User: The target is the phosphocarrier protein HPr from Bacillota: MLSKKITIINESGLHARPAAILAQAAMKCDSEITIVTPEKTINPKSILGIMAAAIKKGTEIELQCEGTTEKEDLEKLAQLIESGLGE

The starting antibody Fv, numbered sequentially along each chain, is: VH: EVQLVESGGGVVQPGGSLRLSCVASGFKFFKYYMNWVRQAPGKGLEWVAFVRQDPDKKYYAESVRGRFTISRDDSKNTVFLQMDSLRPEDTAIYYCAKDEPVSGEIHRSIDFAHWGQGTLVTVSS VL: QSALTQPASVSGSPGQSITISCTGTTSDVENFKYVSWYQQHPGKAPKAIIFDVSKRPSGISNRFSGSKFGNTASLTISGLQAEDEADYYCAAKLGTKGYLFGGGTKVTVL

Predicted complex (target, then binder):
């Protein structure tokens, strides 16, 4: 398993639009993907799962990828989150 | 401090069943994969099963597939191993173990960073 | 899937260096991306000493080093000490489906 800690920068957290962008990117990945928050774990391939987690600006999450493409998938998703998910 | 305490071991006849428990403390249990690893007397380590943070994602060694069931209850900080159709070769100390993420940029976890003391299962006629 | 192959025993004198090999018997061991090493003293639970091929957990002596070449991982113990007398196991990840341990190597300090 390969992982990275990332701080969420979105002013309104991971609401509907950034949640959709993250989920669409995660769906294209072949890795087993988990996001660990301080309160729960979520499957980032689920828009509803991301929004239900109510992740706010400044939250530190741990992005986890596991599989044959784990390095590429982790780097791609981490860059997308760190860039603000279209915001 | 991290603590893992296994229980439920004992002596059972071939074909019998046992349920092992591992109670966790000192960390947020829901964040971690949980593993069972066994060691027959005088023998090496054998990975048995793990369950991901998603409790429906369970994986087994071929030697136990179809006979053993791993499960977790995050509300009780507990991982279980239900062992059915027990055989003499299942005689072992059973450990639960958890991974430990390492801080930094992109990094790998220590796969079996913390271990319990183990619980002995003896399958004997 | 069979166990990873390790020598049954390795011995050395105090102050020497020893190396323990761990060889995968199938190509599905993912080129040892996840190779880790565990030390076990008699009657004790195992302790992680190397992870990610060559990294040491906090508190592990730099006398322990790990490497790999092809389908073989190696654990080297330099400056061998009496307390290093223990059993040593390699472990590898089987994709996302589980783990495989080596058969173990008993290290004897002469």
């Amino acid at each position: 398993m390969l992982s990275k800690k990332i701080t969420i920068i979105n002013e309104s957290g991971l609401h509907a639009r950034p949640a959709a962008i993250l989920a669409q990117a995660a769906m294209k990945c072949d890795s087993e993907i988990t996001i660990v928050t301080p309160e729960k774990t979520i499957n980032p391939k689920s828009i509803l799962g991301i929004m239900a987690a109510a992740i706010k600006k400044g939250t530190e999450i741990e992005l986890q990828c596991e599989g044959t493409t784990e390095k590429e998938d982790l780097e791609k998703l981490a860059q997308l989150i760190e860039s603000g998910l279209g915001e | 401090e991290v603590q893992l305490v296994e229980s439920g071991g004992g002596v059972v006849q071939p074909g019998g069943s046992l349920r092992l428990s591992c109670v966790a403390s000192g960390f947020k249990f829901f964040k971690y994969y949980m593993n069972w690893v066994r060691q027959a007397p005088g023998k090496g380590l054998e990975w048995v099963a793990f369950v991901r943070q998603d409790p429906d994602k369970k994986y087994y060694a071929e030697s136990v597939r179809g006979r053993f069931t791993i499960s977790r209850d995050d509300s009780k900080n507990t991982v279980f191993l239900q062992m059915d159709s027990l055989r003499p070769e299942d005689t072992a100390i059973y450990y639960c173990a958890k991974d430990e993420p390492v801080s930094g940029e992109i990094h790998r976890s220590i796969d079996f960073a913390h271990w319990g003391q183990g619980t002995l299962v003896t399958v004997s006629s | 899937q069979s166990a990873l192959t390790q020598p049954a025993s390795v011995s050395g004198s105090p102050g020497q260096s020893i190396t323990i090999s761990c060889t995968g018997t199938t190509s599905d061991v993912e080129n040892f991306k996840y190779v880790s090493w565990y030390q076990q003293h008699p009657g004790k639970a195992p302790k992680a000493i190397i992870f990610d091929v060559s990294k040491r957990p906090s508190g592990i002596s730099n006398r322990f080093s790990g490497s790999k070449f092809g389908n073989t991982a190696s654990l080297t113990i330099s400056g061998l000490q009496a307390e290093d007398e223990a059993d040593y196991y390699c472990a590898a990840k089987l994709g996302t489906k589980g783990y495989l341990f080596g058969g173990g190597t008993k290290v004897t300090v002469l």

Expert: All structures and binding changes discussed here are computational predictions, not experimental observations.

User: The first mutation is VH p.His107Gln, in CDR-H3. The histidine hydrogen-bonds to HPr Ser3, on a strand, through both backbone and side chain. Does this design outperform the starting one?

Expert: Yes, it is predicted to, and it becomes the template. Glutamine keeps both bonds, while VH Ile106 loses touch with HPr Lys4 and VL Lys93 sits less snugly against HPr Glu66. The flexible amide may suit Ser3 better than a ring, but the contacts don't explain the gain.

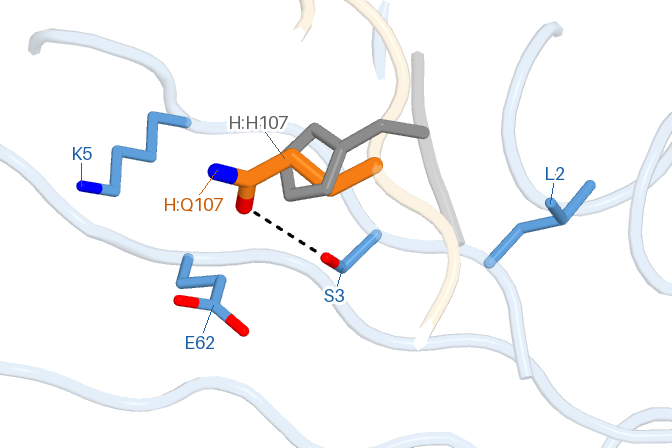
VH p.His107Gln, with the old side chain in gray, the new one in orange, and HPr Leu2, Ser3, Lys5 and Glu62 in blue. Only one of the repeated predictions is pictured each time, with dashes for its possible hydrogen bonds; some don't hold up in repeat predictions, and the text doesn't count them.

User: Next is VH p.Gln53Leu + VH p.Gln107Tyr + VL p.Thr96Arg. VH Gln53 lies against HPr Thr41 and hydrogen-bonds to HPr Gln64, VH Gln107 bonds to HPr Ser3, and VL Thr96 touches HPr Glu66. What is the expected outcome?

Expert: Probably greatly diminished binding, so the template stays. The model cannot place this antibody reliably. Replacing both amides may cost hydrogen bonds, but the three effects can't be separated here.

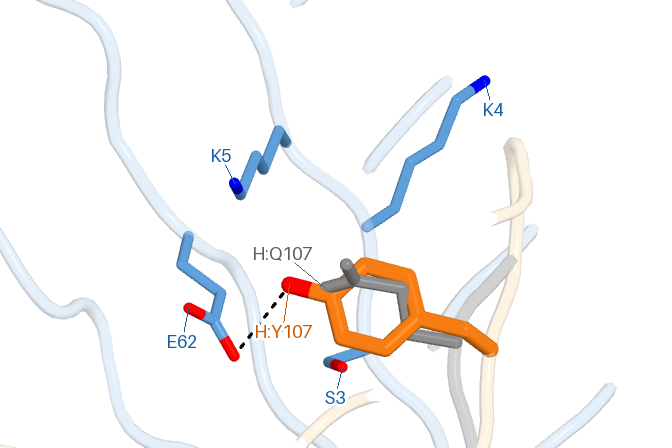
VH p.Gln107Tyr near HPr Ser3, Lys4, Lys5 and Glu62.

User: What's the verdict on VH p.Arg108Tyr + VL p.Thr96Ser? The arginine rests against HPr Leu2, and the threonine against HPr Glu66.

Expert: Favorable: stronger predicted binding, and both mutations enter the template. Each new residue keeps its predecessor's partner. VH Gln107 adds a hydrogen bond to HPr Glu62, while VH Glu105 fits less closely against HPr Lys4. An aromatic ring is a plausible neighbor for leucine, though neither mutation can be credited alone.

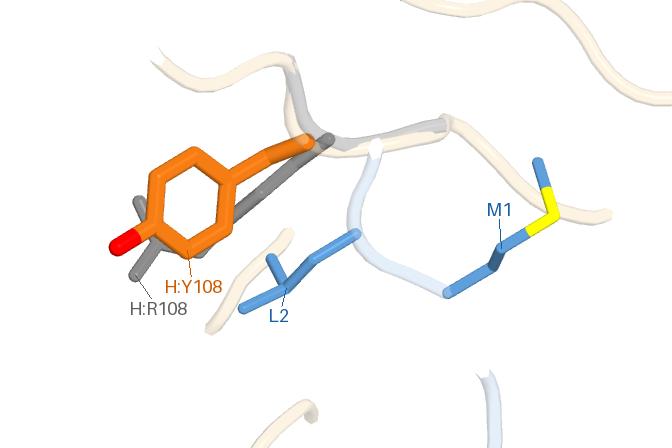
VH p.Arg108Tyr beside HPr Met1 and Leu2.

User: In VH p.Asp99Asn + VH p.Ser109Asp + VL p.Tyr34Trp, VH Asp99 only grazes HPr Met1, and VH Ser109 shares a backbone hydrogen bond with it. VL Tyr34 touches and hydrogen-bonds to HPr Glu70, in a helix. Is binding worse or better?

Expert: Better, by prediction, so all three are carried forward. VL Trp34 keeps the Glu70 bond and spreads over HPr loop residues Gly67 and Thr68. VH Asp109 retains the backbone bond and nestles against Met1, while VH Asn99 has no lasting contact. VH Tyr33 trades Met1 for a hydrogen bond with HPr Glu66. The broader ring or the rearrangement may help, but neither is isolated.

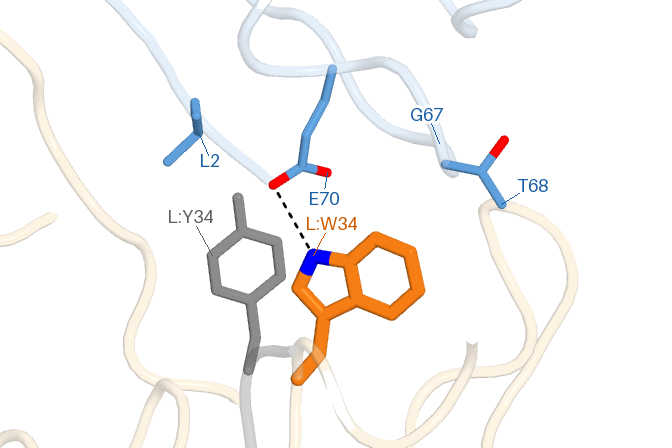
VL p.Tyr34Trp with HPr Leu2, Gly67, Thr68 and Glu70.

User: VH Gln107 now hydrogen-bonds to HPr Ser3 and Glu62. Does VH p.Gln107Val outperform the template?

Expert: No, it is predicted to underperform badly and is dropped. Valine keeps the backbone bond and touches Ser3, but its hydrocarbon side chain makes neither of glutamine's other bonds. Backbone pairing alone seems insufficient here.

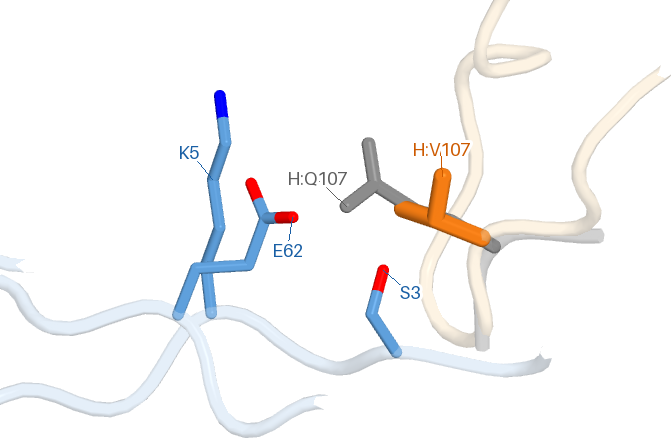
VH p.Gln107Val near HPr Ser3, Lys5 and Glu62.

User: What is the expected outcome of VL p.Glu30Ser? This CDR-L1 glutamate just brushes HPr Thr68.

Expert: Probably unchanged binding, and the template stands. Serine makes no persistent contact, which suggests that this peripheral position contributes little.

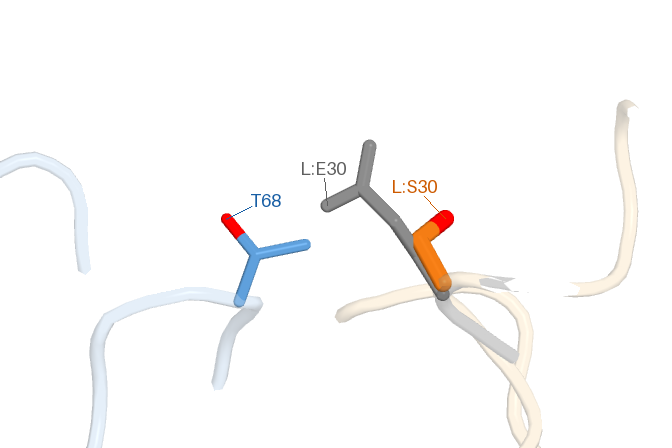
VL p.Glu30Ser and HPr Thr68.

User: Take VH p.Gln53Arg + VH p.Lys57Tyr + VL p.Glu30His. In CDR-H2, Gln53 meets HPr Thr41 and Gln64, and Lys57 forms a salt bridge with HPr Glu32. VL Glu30 skims HPr Thr68. What's the verdict?

Expert: Unfavorable: much weaker predicted binding, so none is kept. No dependable arrangement of the complex emerges. Tyrosine cannot supply lysine's charge, and arginine may be too long to replace the glutamine, but both explanations are conjecture.

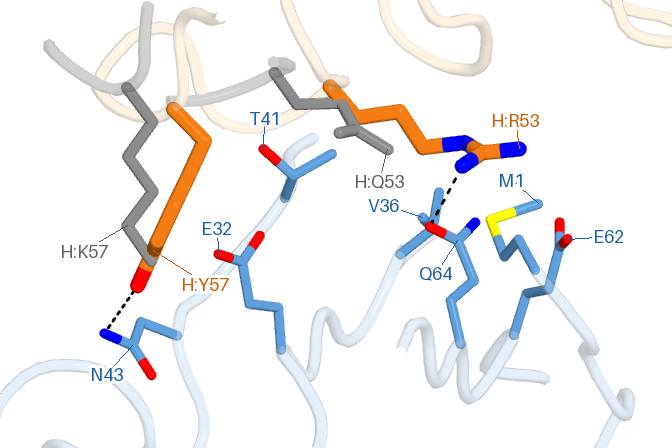
VH p.Gln53Arg + VH p.Lys57Tyr with HPr residues including Glu32, Thr41 and Gln64.

User: Is binding worse or better with VH p.Phe30Arg + VH p.Tyr108Met? The CDR-H1 phenylalanine lies across HPr Glu39, Lys40 and Thr41, and the tyrosine contacts HPr Leu2.

Expert: Far worse, the model predicts, and the template is retained. The binding geometry is too uncertain to assign contacts. Arginine might seem a partner for Glu39, but it gives up a flat, nonpolar face and brings positive charge near Lys40. The methionine could also contribute.

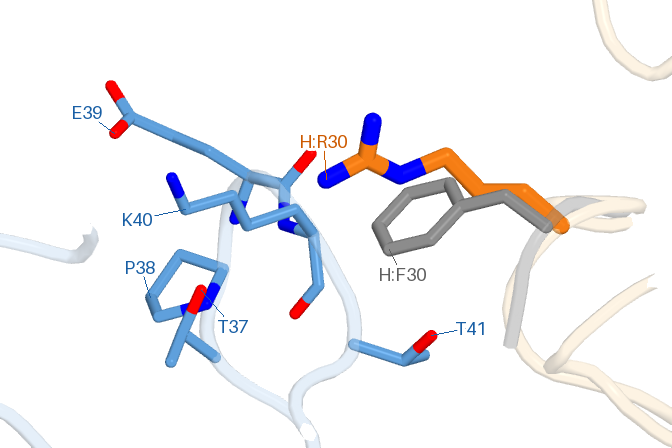
VH p.Phe30Arg overlaid on the template's pose, with HPr Thr37 through Thr41.

User: Now VL p.Trp34His + VL p.Lys93Leu. The tryptophan covers HPr Gly67, Thr68 and Glu70, and the CDR-L3 lysine forms a salt bridge with HPr Glu66. Does this design outperform the template?

Expert: No, it is predicted to fall far short and is set aside. Its position on HPr is unresolved. Leucine cannot balance the charge of Glu66, and histidine offers less surface than tryptophan, so either or both may be responsible.

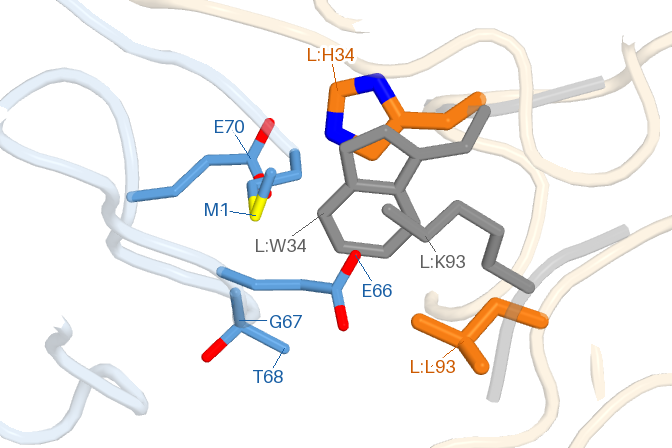
VL p.Trp34His + VL p.Lys93Leu superposed on the template's pose, with HPr Met1, Glu66, Gly67, Thr68 and Glu70.

User: What is the expected outcome of VH p.Gln107Tyr alone, replacing the glutamine that bonds to HPr Ser3 and Glu62?

Expert: Probably sharply diminished binding, so glutamine stays. Tyrosine keeps the backbone bond, hydrogen-bonds to Glu62 and leans on HPr Ser3 and Lys5, while VH Tyr33 and VL Lys93 fit less closely against HPr Glu66. Like valine, it lacks the side-chain bond to Ser3 that histidine and glutamine both make, suggesting that this bond matters more than added contact. This mutation may also account for much of the second design's predicted loss.

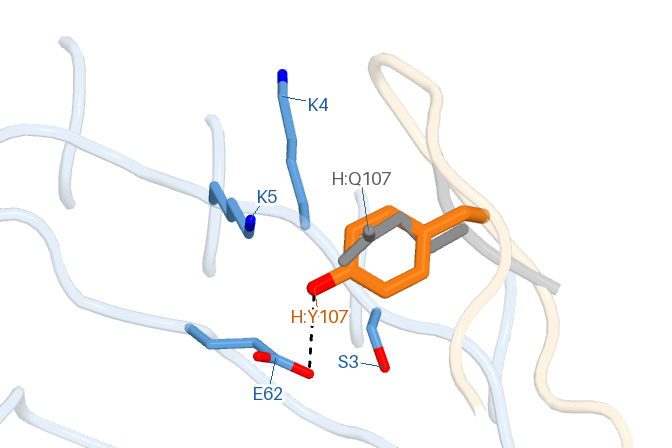
VH p.Gln107Tyr alongside HPr Ser3, Lys4, Lys5 and Glu62.

User: VH p.Asp109Ser restores the original residue where aspartate touches HPr Met1 and bonds to its backbone. What's the verdict?

Expert: Indifferent: no real predicted change, and the template keeps aspartate. Serine makes the same contacts. VH Tyr33 returns from HPr Glu66 to Met1, VH Gln107 loses its bond to HPr Glu62, and VH Asp111 sits near the like-charged Glu66. Those lost bonds appear dispensable, and Asp109 is unlikely to explain the fourth design's gain by itself.

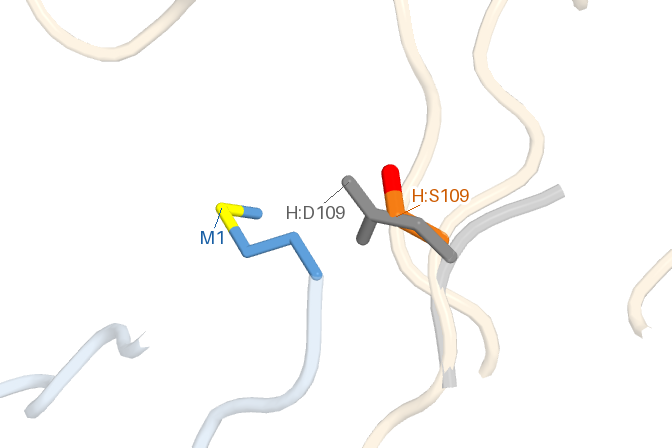
VH p.Asp109Ser beside HPr Met1.

User: Consider VH p.Phe30His + VH p.Gln53Ser + VL p.Lys93Asn. VH Phe30 covers HPr Glu39 through Thr41, VH Gln53 bonds to HPr Gln64, and VL Lys93 pairs with HPr Glu66. Is binding worse or better?

Expert: Much worse in the prediction, leaving the template as it is. The model settles on no trustworthy complex. A more polar ring, a shorter reach and a missing charge could each weaken a different contact, but their shares are unknown.

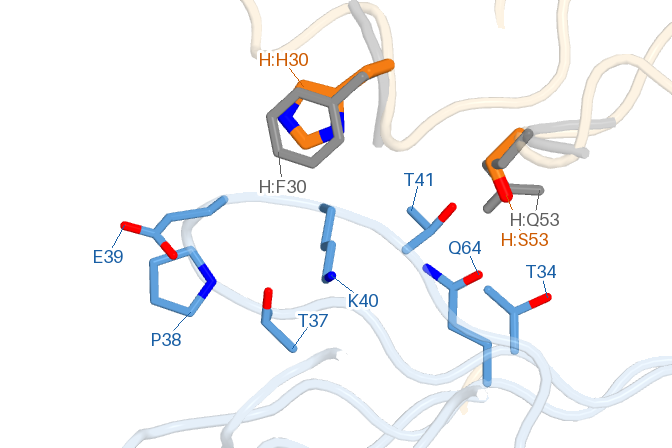
VH p.Phe30His + VH p.Gln53Ser laid onto the template's pose, with HPr residues including Glu39, Lys40, Thr41 and Gln64.

User: Does VH p.Glu105Tyr + VH p.Asp109Val outperform the template? The glutamate forms a salt bridge with HPr Lys4, and the aspartate has its backbone bond to HPr Met1.

Expert: No, they are predicted to perform alike, so the template holds. VH Tyr105 lies along Lys4 and hydrogen-bonds to it, perhaps compensating for the salt bridge. VH Val109 touches Met1 without the backbone bond, and VH Tyr33 again leaves HPr Glu66 for Met1.

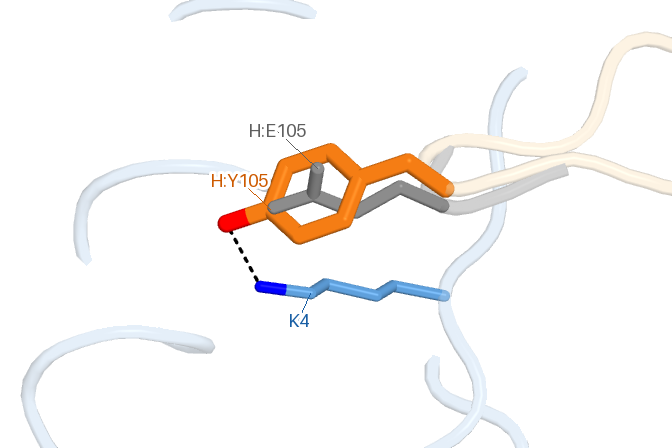
VH p.Glu105Tyr next to HPr Lys4.

User: What is the expected outcome of VH p.Asp109Asn + VL p.Trp34Glu? The aspartate engages HPr Met1, and the tryptophan spans HPr Gly67, Thr68 and Glu70.

Expert: Probably unchanged binding, and neither is adopted. VH Asn109 touches Met1 without the backbone bond. VL Glu34 gives up the ring's contacts and sits near the like-charged Glu70, but hydrogen-bonds to the Met1 backbone. VH Ile106 shifts from HPr Leu2 to Lys4, and VH Gln107 settles against HPr Ser3 and Lys5. These may offset the losses. Tryptophan thus seems replaceable, which casts more suspicion on VL p.Lys93Leu in the ninth design.

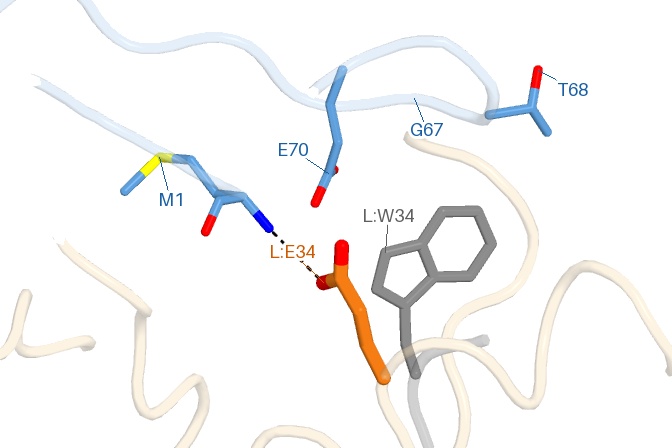
VL p.Trp34Glu with HPr Met1, Gly67, Thr68 and Glu70.

User: What's the verdict on VH p.Tyr108Ala + VH p.Asp109Val? The tyrosine rests against HPr Leu2, and the aspartate against HPr Met1.

Expert: Indifferent: the computed binding shows no real change, and the template remains. VH Ala108 hardly reaches Met1 or Leu2, and VH Val109 touches Met1 but lacks the backbone bond. The bonds from VH Tyr33 to HPr Glu66 and VH Gln107 to HPr Glu62 disappear. A large side chain at VH 108 appears unnecessary, making VH p.Phe30Arg the likelier problem in the eighth design.

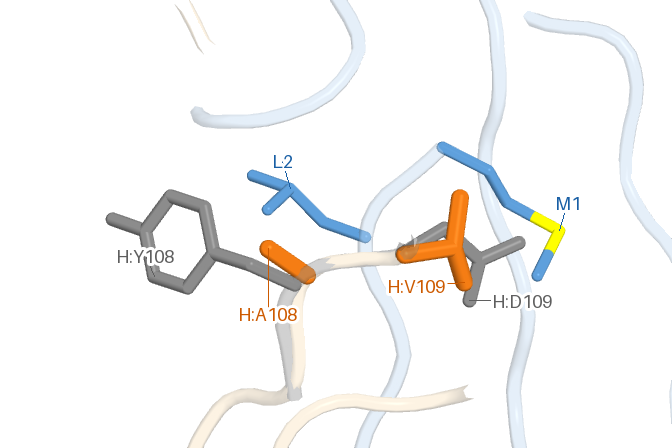
VH p.Tyr108Ala + VH p.Asp109Val beside HPr Met1 and Leu2.

User: Which design is best overall, and what does HPr want from a binder?

Expert: The fourth design, predicted to bind far better than the start, with a confidently modelled interface. It carries VH p.Asp99Asn + VH p.His107Gln + VH p.Arg108Tyr + VH p.Ser109Asp + VL p.Tyr34Trp + VL p.Thr96Ser.

Its sequence is: VH: EVQLVESGGGVVQPGGSLRLSCVASGFKFFKYYMNWVRQAPGKGLEWVAFVRQDPDKKYYAESVRGRFTISRDDSKNTVFLQMDSLRPEDTAIYYCAKNEPVSGEIQYDIDFAHWGQGTLVTVSS VL: QSALTQPASVSGSPGQSITISCTGTTSDVENFKWVSWYQQHPGKAPKAIIFDVSKRPSGISNRFSGSKFGNTASLTISGLQAEDEADYYCAAKLGSKGYLFGGGTKVTVL

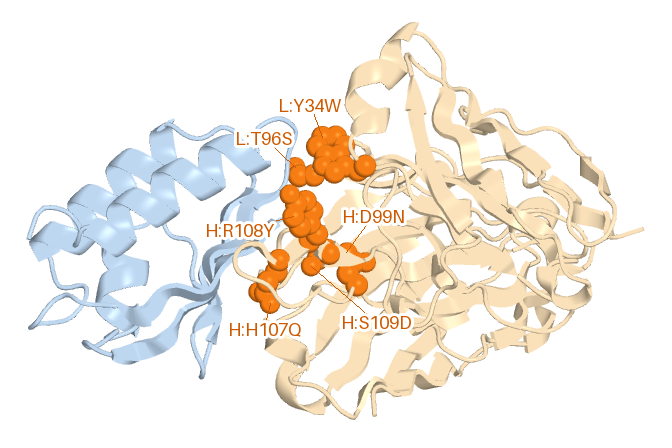
The final complex, with HPr in pale blue, the antibody in pale orange, and side chains that differ from the start as orange spheres.

The clearest preference in the predictions is for glutamine at VH 107, bonding to HPr Ser3 through both backbone and side chain. They also favor a nonpolar ring at VH 30 over HPr Glu39 through Thr41, an amide at VH 53 for HPr Gln64, and lysines at VH 57 and VL 93 for HPr Glu32 and Glu66, though these positions change only in combinations. VH Arg52 also pairs with Glu66, and VH Ile106 touches HPr Leu2 and Leu74, but neither is varied.

VH 105, 108 and 109 and VL 30 and 34 look more tolerant, each accepting at least one quite different side chain. The predictions favor avoiding valine or tyrosine at VH 107 and, more tentatively, preserving VH Phe30, VH Gln53 and the positive charges facing HPr Glu32 and Glu66.